# A nanobody interface with a Natronorubrum DUF7344 protein

## The starting design and its pose

The starting design was a 125-residue nanobody that set all three of its CDR loops against a largely helical surface of the target, a DUF7344 domain-containing protein from Natronorubrum. All structures and outcomes described here were computed, and no affinity was measured.

Target sequence: MTDRNVVGASDNTCTAISFDLLSDPCRQSIFQYVLQTRTDSVSFTELATNVGPRPASSAETDAESQALELELRHVHLPMLDDAGLLEYEPSTDRIRLDQSAFTDCLEDVHSTVTALQNASLEQSPPR

Starting nanobody sequence: QVQLVETGGGLVQTGGSLRLSCKASGRTDNILAVGWFRQAPGKERDFVAKILINSDRTTYADSVKGRFTISRDNASNMVYLLMNNLKPEDTAVYYCAALDFQTVLYVGSPEYDYWGQGTQVTVSS

Predicted structure:
């Protein structure tokens, strides 16, 4: 039995939020950018240039770029802000990133998947 | 791409202490966590401890809580496992392992991505 209490007694709600945050390709791209660069802040323009639901090297049309920016402003950044991973103020161009919160979100997911795998393996406990 | 090298294993008597070291080299940009695992003869590999690189949050298996301490040094890419009050049941090959955040993000696998060669710890009665 891996330790289901690794995340803490009250973290089941946080774990459900963590899986929801990671359920979207654009939000996955944001996680990759944040964790790979290890930066504590980014401009909206830089974030929008480097993230998206597709490989970063894919060409984008003007319509696709505008759609991404709308989703970032109205869906993804507010959702991540509400979850405490970043501070997004639409009136400023600076987004402050919480590296520990991004890391903890991935840890919540990894711990849950590990616990589920171990529970499956232990349905017939050996002697 | 990432290489992990463990040192510090050896023979020690019950109640003794050892400090294991893990040096990470290569492309460490994507590392979410470094962990220690151990495998006793004839047994499956067991989780011992891990440390999250960005937050320094630590997690321990119940069997080692209060006896083992994981820590790291940012400047040197070193992760340490201080093992106090060692018992014969701690005898195992100890492995350092690293988890790439892309595995969690895109694959969802619980498997650690990079593994050291292991260092033997033997605790005698």
């Amino acid at each position: 039995m891996t330790d289901r209490n690794v995340v803490g007694a009250s973290d089941n709600t946080c774990t459900a939020i963590s899986f929801d945050l990671l359920s979207d390709p654009c939000r996955q791209s944001i996680f990759q950018y944040v964790l790979q660069t290890r930066t504590d802040s980014v401009s909206f323009t830089e974030l929008a240039t480097n993230v998206g639901p597709r490989p970063a090297s894919s060409a984008e049309t003007d319509a696709e770029s505008q759609a991404l920016e709308l989703e970032l402003r109205h869906v993804h950044l507010p959702m991540l802000d509400d979850a405490g991973l970043l501070e997004y103020e639409p009136s400023t161009d600076r987004i402050r990133l919480d590296q520990s919160a991004f890391t903890d979100c991935l840890e919540d997911v990894h711990s849950t998947v590990t616990a589920l795998q171990n529970a499956s393996l232990e349905q017939s406990p050996p002697r | 791409q990432v290489q992990l090298v463990e040192t510090g294993g050896g023979l020690v008597q019950t109640g003794g202490s050892l400090r294991l070291s893990c040096k990470a080299s290569g492309r460490t940009d994507n590392i979410l966590a470094v962990g220690w695992f151990r495998q006793a003869p004839g047994k499956e590999r067991d989780f011992v401890a891990k440390i999250l690189i960005n937050s320094d949050r630590t997690t321990y298996a119940d069997s080692v809580k209060g006896r083992f301490t994981i820590s790291r040094d940012n400047a040197s890419n070193m992760v340490y496992l201080l093992m106090n009050n060692l018992k014969p049941e701690d005898t195992a090959v100890y492995y350092c392992a690293a988890l790439d955040f892309q595995t969690v993000l895109y694959v969802g696998s619980p498997e650690y991505d990079y593994w050291g060669q292991g260092t033997q710890v033997t605790v005698s009665s």

Residues are numbered sequentially along each chain, without an antibody numbering scheme.

CDR3 spanned two helical stretches of the target. Its F101, L105 and Y106 lay along the stretch from target Q28 to Q36, while its L99, V104, P110 and Y112 gathered around target H110 on the other. Binder L32 in CDR1 and L52 in CDR2 rested on that second helix near target T103. Polar contacts completed the site: binder K50 and R57 formed salt bridges with target E107 and D104, respectively, and binder N54 hydrogen-bonded to target R38, Q99 and T103.

Each variant was made from the best design so far, called the parent, and compared with it. A swap was carried forward only if its variant became the new parent.

## CDR3 across the two helices

The L105Y variant was predicted to bind far worse than the starting design. Binder L105 had nestled against target Q28, F31 and Q32, with a backbone hydrogen bond to Q28. With tyrosine there, the nanobody could not be placed reliably on the target. The ring and its hydroxyl may have needed more room than the site offered, although there were no dependable new contacts to confirm this.

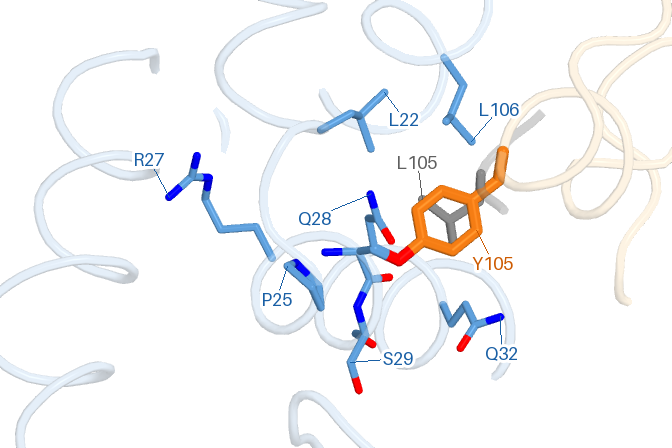
The L105Y swap, with the old side chain in gray, the new one in orange and target residues, including L22, Q28, Q32 and L106, in blue. Throughout, dashed lines are the polar contacts of just the one model drawn; the description keeps to bonds found in a majority of the models.

L99S was expected to reduce affinity sharply. The parent's leucine had leaned on target H110, and the serine variant yielded no trustworthy model of the complex. Leucine can cover part of a histidine ring with nonpolar surface, which a short, polar serine probably could not supply.

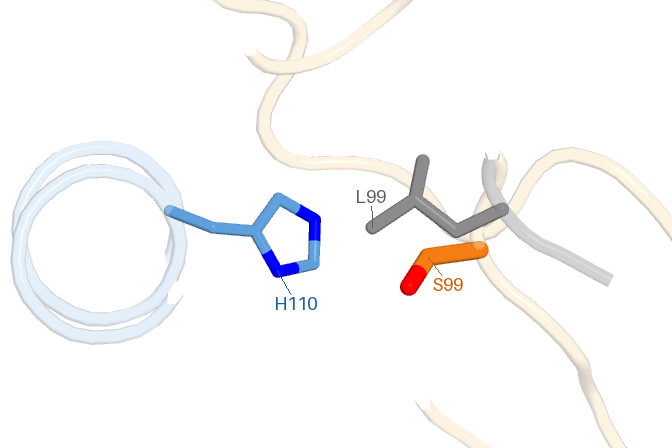
The L99S swap beside target H110.

With L105V, the nanobody was predicted to bind worse. Valine packed against target Q28 and L106, but it gave up the leucine's contacts with F31 and Q32 and the backbone hydrogen bond to Q28. Elsewhere, binder S55 lost contact with target S100. Valine is hydrophobic but one carbon smaller than leucine, and it seems to have left the site underfilled.

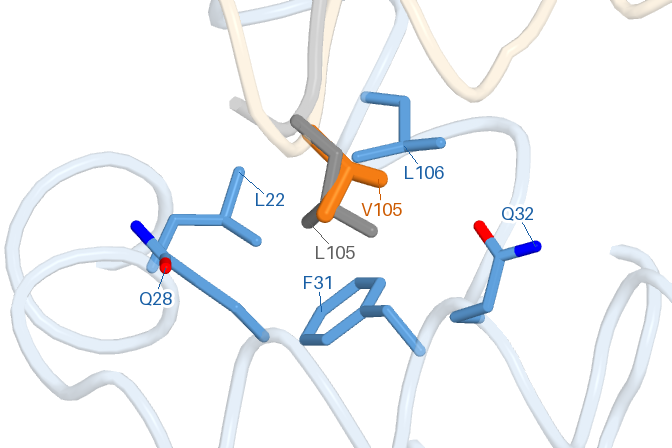
The L105V swap among target L22, Q28, F31, Q32 and L106.

Reduced affinity was also the prediction for F101T. The phenylalanine had spread across target Q32, L35, Q36 and L106, whereas threonine only grazed the two leucines. Binder N30 gained a contact with target Q36, but this apparently did not make up for the loss of a broad ring that could cover both the leucines and the glutamines' methylene groups.

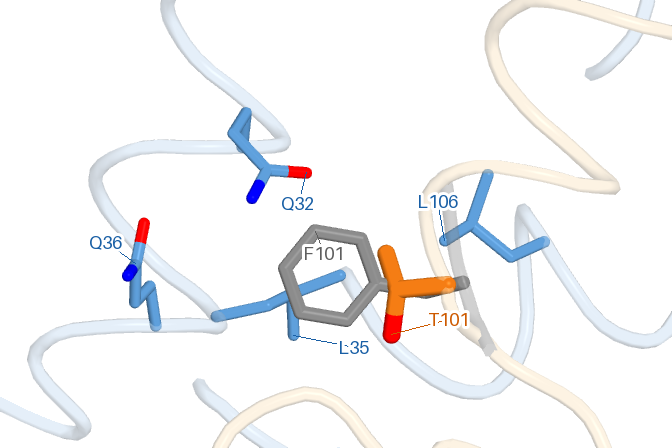
The F101T swap with target Q32, L35, Q36 and L106.

Y106V gave a variant predicted to bind worse than the parent. Binder Y106 had lain against target Q28 and Q32 and hydrogen-bonded to Q32, while valine kept no consistent contact with the target. Tyrosine suits a glutamine-rich surface because it offers a flat face and a polar tip, and valine probably lacked the reach as well as the chemistry.

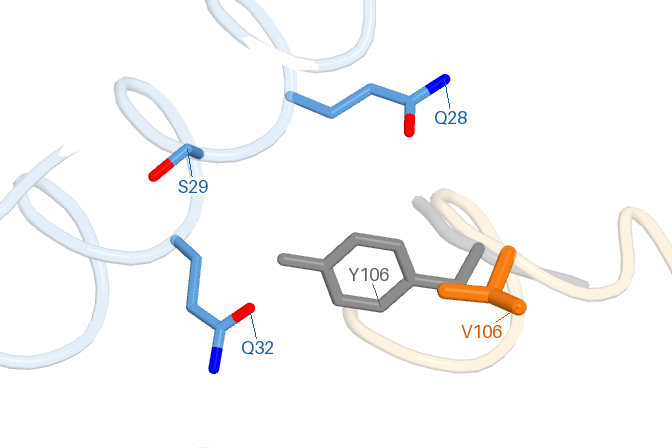
The Y106V swap near target Q28, S29 and Q32.

For L105F, a large loss of affinity was predicted. The leucine's fit against target Q28, F31 and Q32 gave way to a complex with no well-defined arrangement. Since phenylalanine fared much as tyrosine had, the hydroxyl was unlikely to be the main difficulty at this position. The bulk and rigidity of the ring were the more plausible cause.

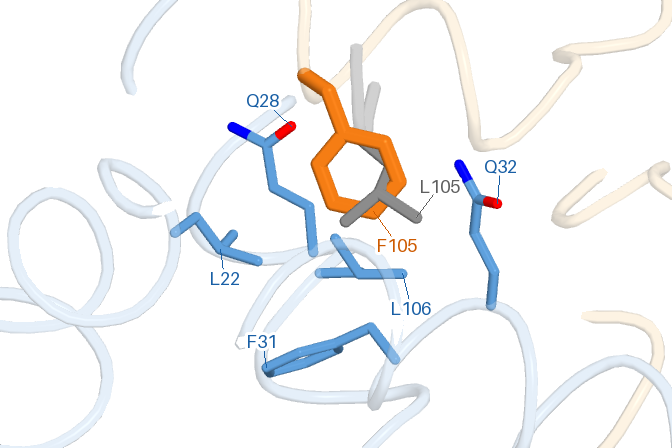
The L105F swap surrounded by target L22, Q28, F31, Q32 and L106.

## Packing contacts across the three loops

The triple variant L32E+F101N+P110W was predicted to bind far worse than its parent, still the starting design. Binder L32 had packed against target T103 and L106, and F101 against the patch around target L35. Binder P110 had rested on target V113, T114 and Q117, with a backbone hydrogen bond to H110. No reliable binding mode emerged for the variant. A charge in place of leucine, a small amide in place of an aromatic ring and a bulky indole in place of proline could each have been disruptive, and their effects could not be separated.

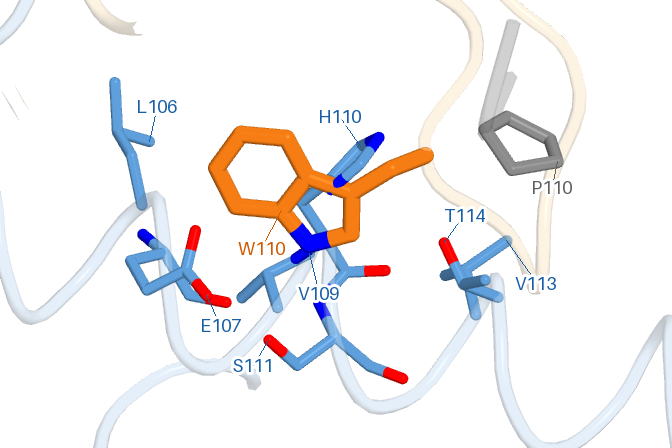
The P110W swap, with the variant laid onto the parent's pose, near target H110, V113 and T114.

F101H was expected to reduce affinity greatly. Where phenylalanine had covered target Q32, L35, Q36 and L106, histidine left the placement of the nanobody uncertain. Histidine retains a ring but is smaller and more polar. Together with the threonine result, this suggested that the site favored a large nonpolar surface, although the contacts did not explain why histidine cost more than threonine.

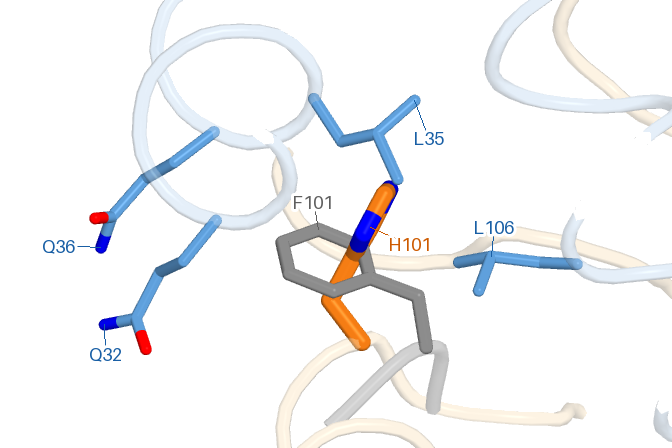
The F101H swap, overlaid on the parent's pose, with target Q32, L35, Q36 and L106.

Much worse binding was predicted for L32D+N54L+L105H. The variant had no dependable pose, so only the parent's contacts offered clues. Aspartate brought a charge to where binder L32 had met target T103 and L106. Leucine removed the amide of binder N54, a residue that had hydrogen-bonded to target R38, Q99 and T103, and histidine put a polar ring where binder L105 had met target F31. No single swap could be assigned the loss.

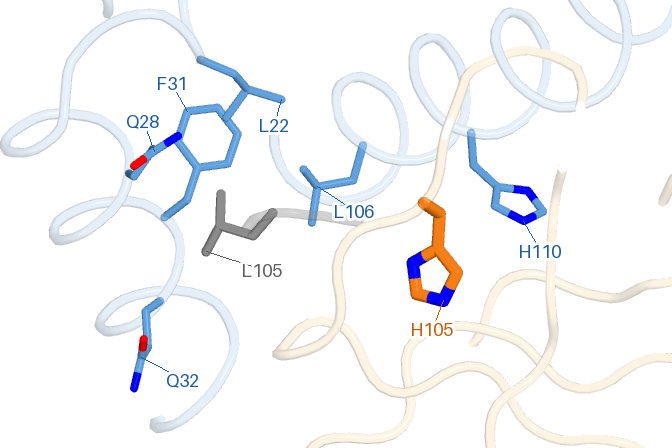
The L105H swap, with the variant superimposed on the parent's pose, among target L22, Q28, F31, Q32, L106 and H110.

The combination L52R+Q102I+Y106R was predicted to bind far worse. Binder L52 had packed against target T103 and E107; arginine kept E107, lost T103 and formed a salt bridge with target D104. Binder I102 settled against target Q32, which the glutamine had only brushed, while binder R106 reduced the tyrosine's packing and hydrogen bond to a glancing contact with Q32. The hydrogen bond from binder N54 to target R38 also disappeared, as did the packing of binder S55 and V104 against target S100 and V109. The gains, even with a new salt bridge among them, appeared too small to offset losses spread across the interface.

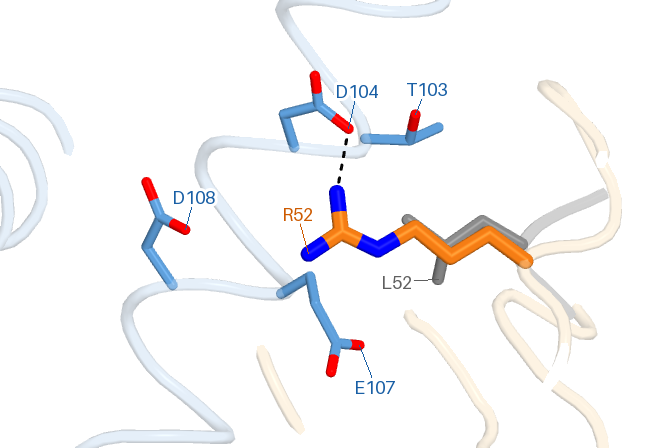
The L52R swap beside target T103, D104, E107 and D108.

On its own, L32T was expected to reduce affinity severely. The leucine had bridged target T103 and L106, and with threonine no convincing complex was obtained. This swap isolated binder position 32, previously changed only in combinations, and suggested that it needed a nonpolar side chain long enough to reach the helix.

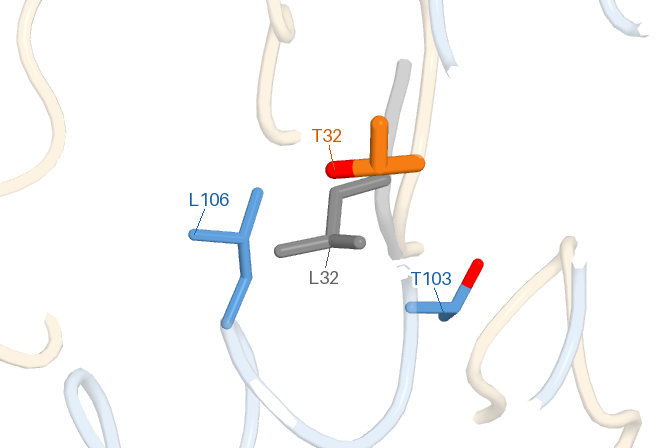
The L32T swap, laid onto the parent's pose, with target T103 and L106.

The L99R variant was predicted to bind much worse. In place of the leucine's contact with target H110, there was no settled pose to examine. Arginine has ample length, so the poor showing of both serine and arginine pointed to a preference for a medium-sized hydrophobic residue. Such a residue might also help to hold the base of CDR3 in shape.

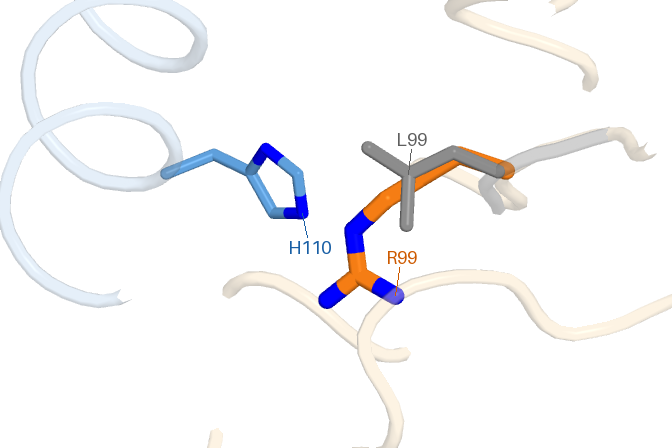
The L99R swap, overlaid on the parent's pose, next to target H110.

A steep fall in affinity was predicted for Y106L. Like valine, leucine failed to maintain the tyrosine's contacts with target Q28 and Q32. Its neighbors were affected too: binder L105 lost its backbone hydrogen bond to target Q28, and binder V104 lost its packing against target V109. New contacts from binder R45 to target P125 and from binder K50 to target S111 did not compensate. Hydrophobicity alone therefore seemed insufficient here, and the tyrosine may also have helped to position the adjoining loop. The starting design remained the parent.

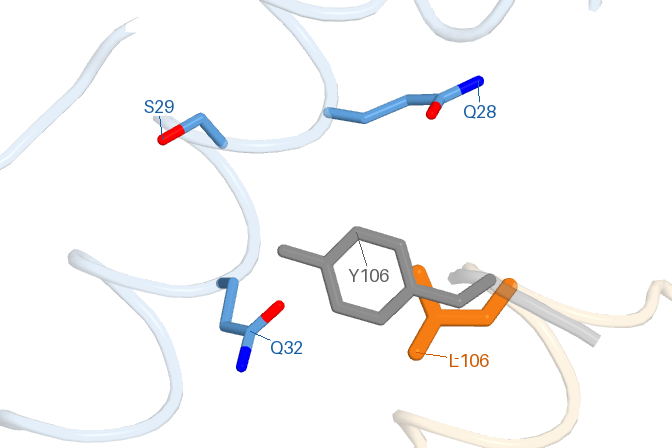
The Y106L swap facing target Q28, S29 and Q32.

## The surface around target Q32

The L105I variant was predicted to bind better, and it became the new parent. Isoleucine preserved the leucine's backbone hydrogen bond to target Q28 and its packing against Q28, F31 and Q32, and it also reached target L106 on the other helix. Isoleucine branches close to the backbone, as valine does, but has the volume of leucine. That combination probably let it gain the contact seen with valine without giving up the others, in a space that seemed too tight for aromatic rings.

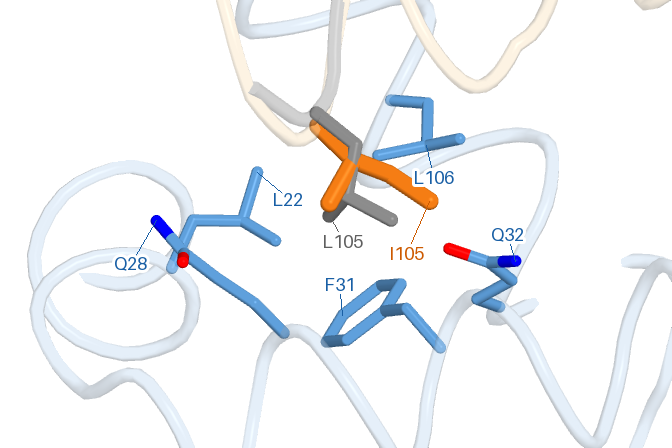
The L105I swap among target L22, Q28, F31, Q32 and L106.

Added to this parent, Q102L was expected to enhance affinity and was carried forward. Binder Q102 already packed against target Q32 in the L105I design, and leucine did the same. Elsewhere, binder E111 gained a hydrogen bond to target Q117, while binder L52 and F101 lost their contacts with target T103 and Q32, respectively. Leucine may have been easier to bury against Q32 than a polar amide, but these mixed changes did not clearly explain the improvement.

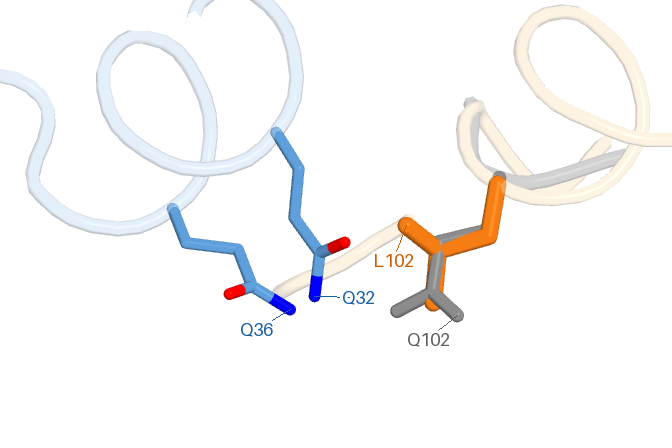
The Q102L swap with target Q32 and Q36.

## The region of target F19 and H110

Better binding was predicted for A33S+G108L+Y112W, and all three swaps passed into the parent. Binder S33, like the alanine before it, made no lasting contact with the target, and W112 lay against target H110 as the tyrosine had. Binder G108 had only skimmed target V113, whereas leucine reached target F19. In addition, binder L52 regained target T103 and binder R57 added a salt bridge with target D108, although the hydrogen bond from binder E111 to target Q117 was lost. The new hydrophobic contact with F19 was a plausible contributor, but so were the larger ring beside H110 and an indirect effect of the serine. None was tested alone.

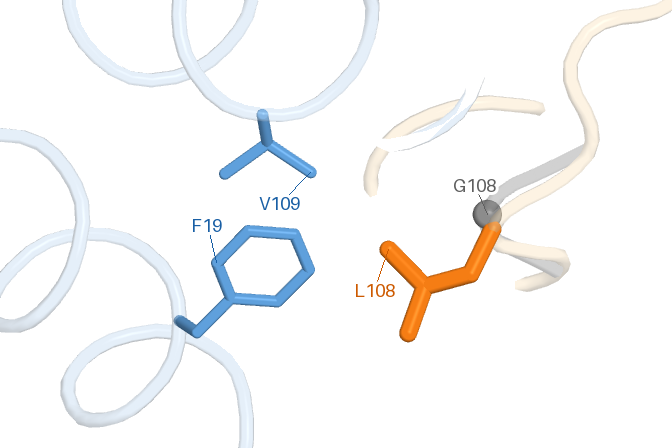
The G108L swap near target F19 and V109.

L108I was expected to leave affinity essentially unchanged, so the parent kept its leucine. Isoleucine retained the contact with target F19 and also packed against target V113. The same exchange had helped at binder position 105, but here the added contact brought no evident benefit, suggesting that this site was less sensitive to where the side chain branched.

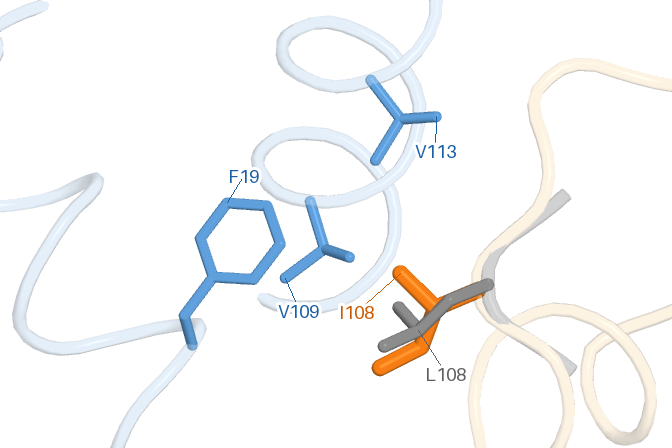
The L108I swap beside target F19, V109 and V113.

## The interface as a whole

The best design overall was A33S+Q102L+L105I+G108L+Y112W. It was predicted to bind far better than the starting nanobody, and its interface was modelled with confidence.

Final nanobody sequence: QVQLVETGGGLVQTGGSLRLSCKASGRTDNILSVGWFRQAPGKERDFVAKILINSDRTTYADSVKGRFTISRDNASNMVYLLMNNLKPEDTAVYYCAALDFLTVIYVLSPEWDYWGQGTQVTVSS

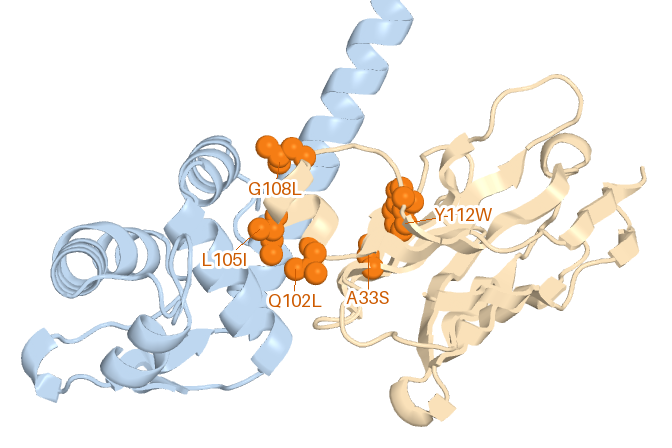
The whole final complex, with the target in pale blue, the binder in pale orange and the side chains that differ from the start as orange spheres.

The predictions favored a binder that joined the two target helices through closely fitted hydrophobic side chains. At binder position 105, which faced target Q28, F31, Q32 and L106, they preferred isoleucine to leucine, and both to valine or an aromatic ring. They also favored keeping binder L32 against target T103 and L106, binder L99 against target H110, and the large nonpolar ring of binder F101 against target L35 and Q36. Binder position 106 did best with tyrosine, which could both pack against and hydrogen-bond to the target's glutamines.

Around this core, the predictions favored leucine at binder position 102. Leucine and isoleucine served about equally at position 108 beside target F19, although the support for L108 over glycine came only in combination with S33 and W112. The best design also retained binder V104 and P110 near target H110, N54 at target Q99 and T103, and the positive charges of K50 and R57 opposite target E107, D104 and D108, though none of these binder residues was varied alone.

The changes to avoid, according to the predictions, were polar or charged residues at binder positions 32, 99 and 101, an undersized or aromatic side chain at 105, and an aliphatic replacement for Y106. The favored designs kept the chemistry of the core, refined its shape and added nonpolar surface beside it.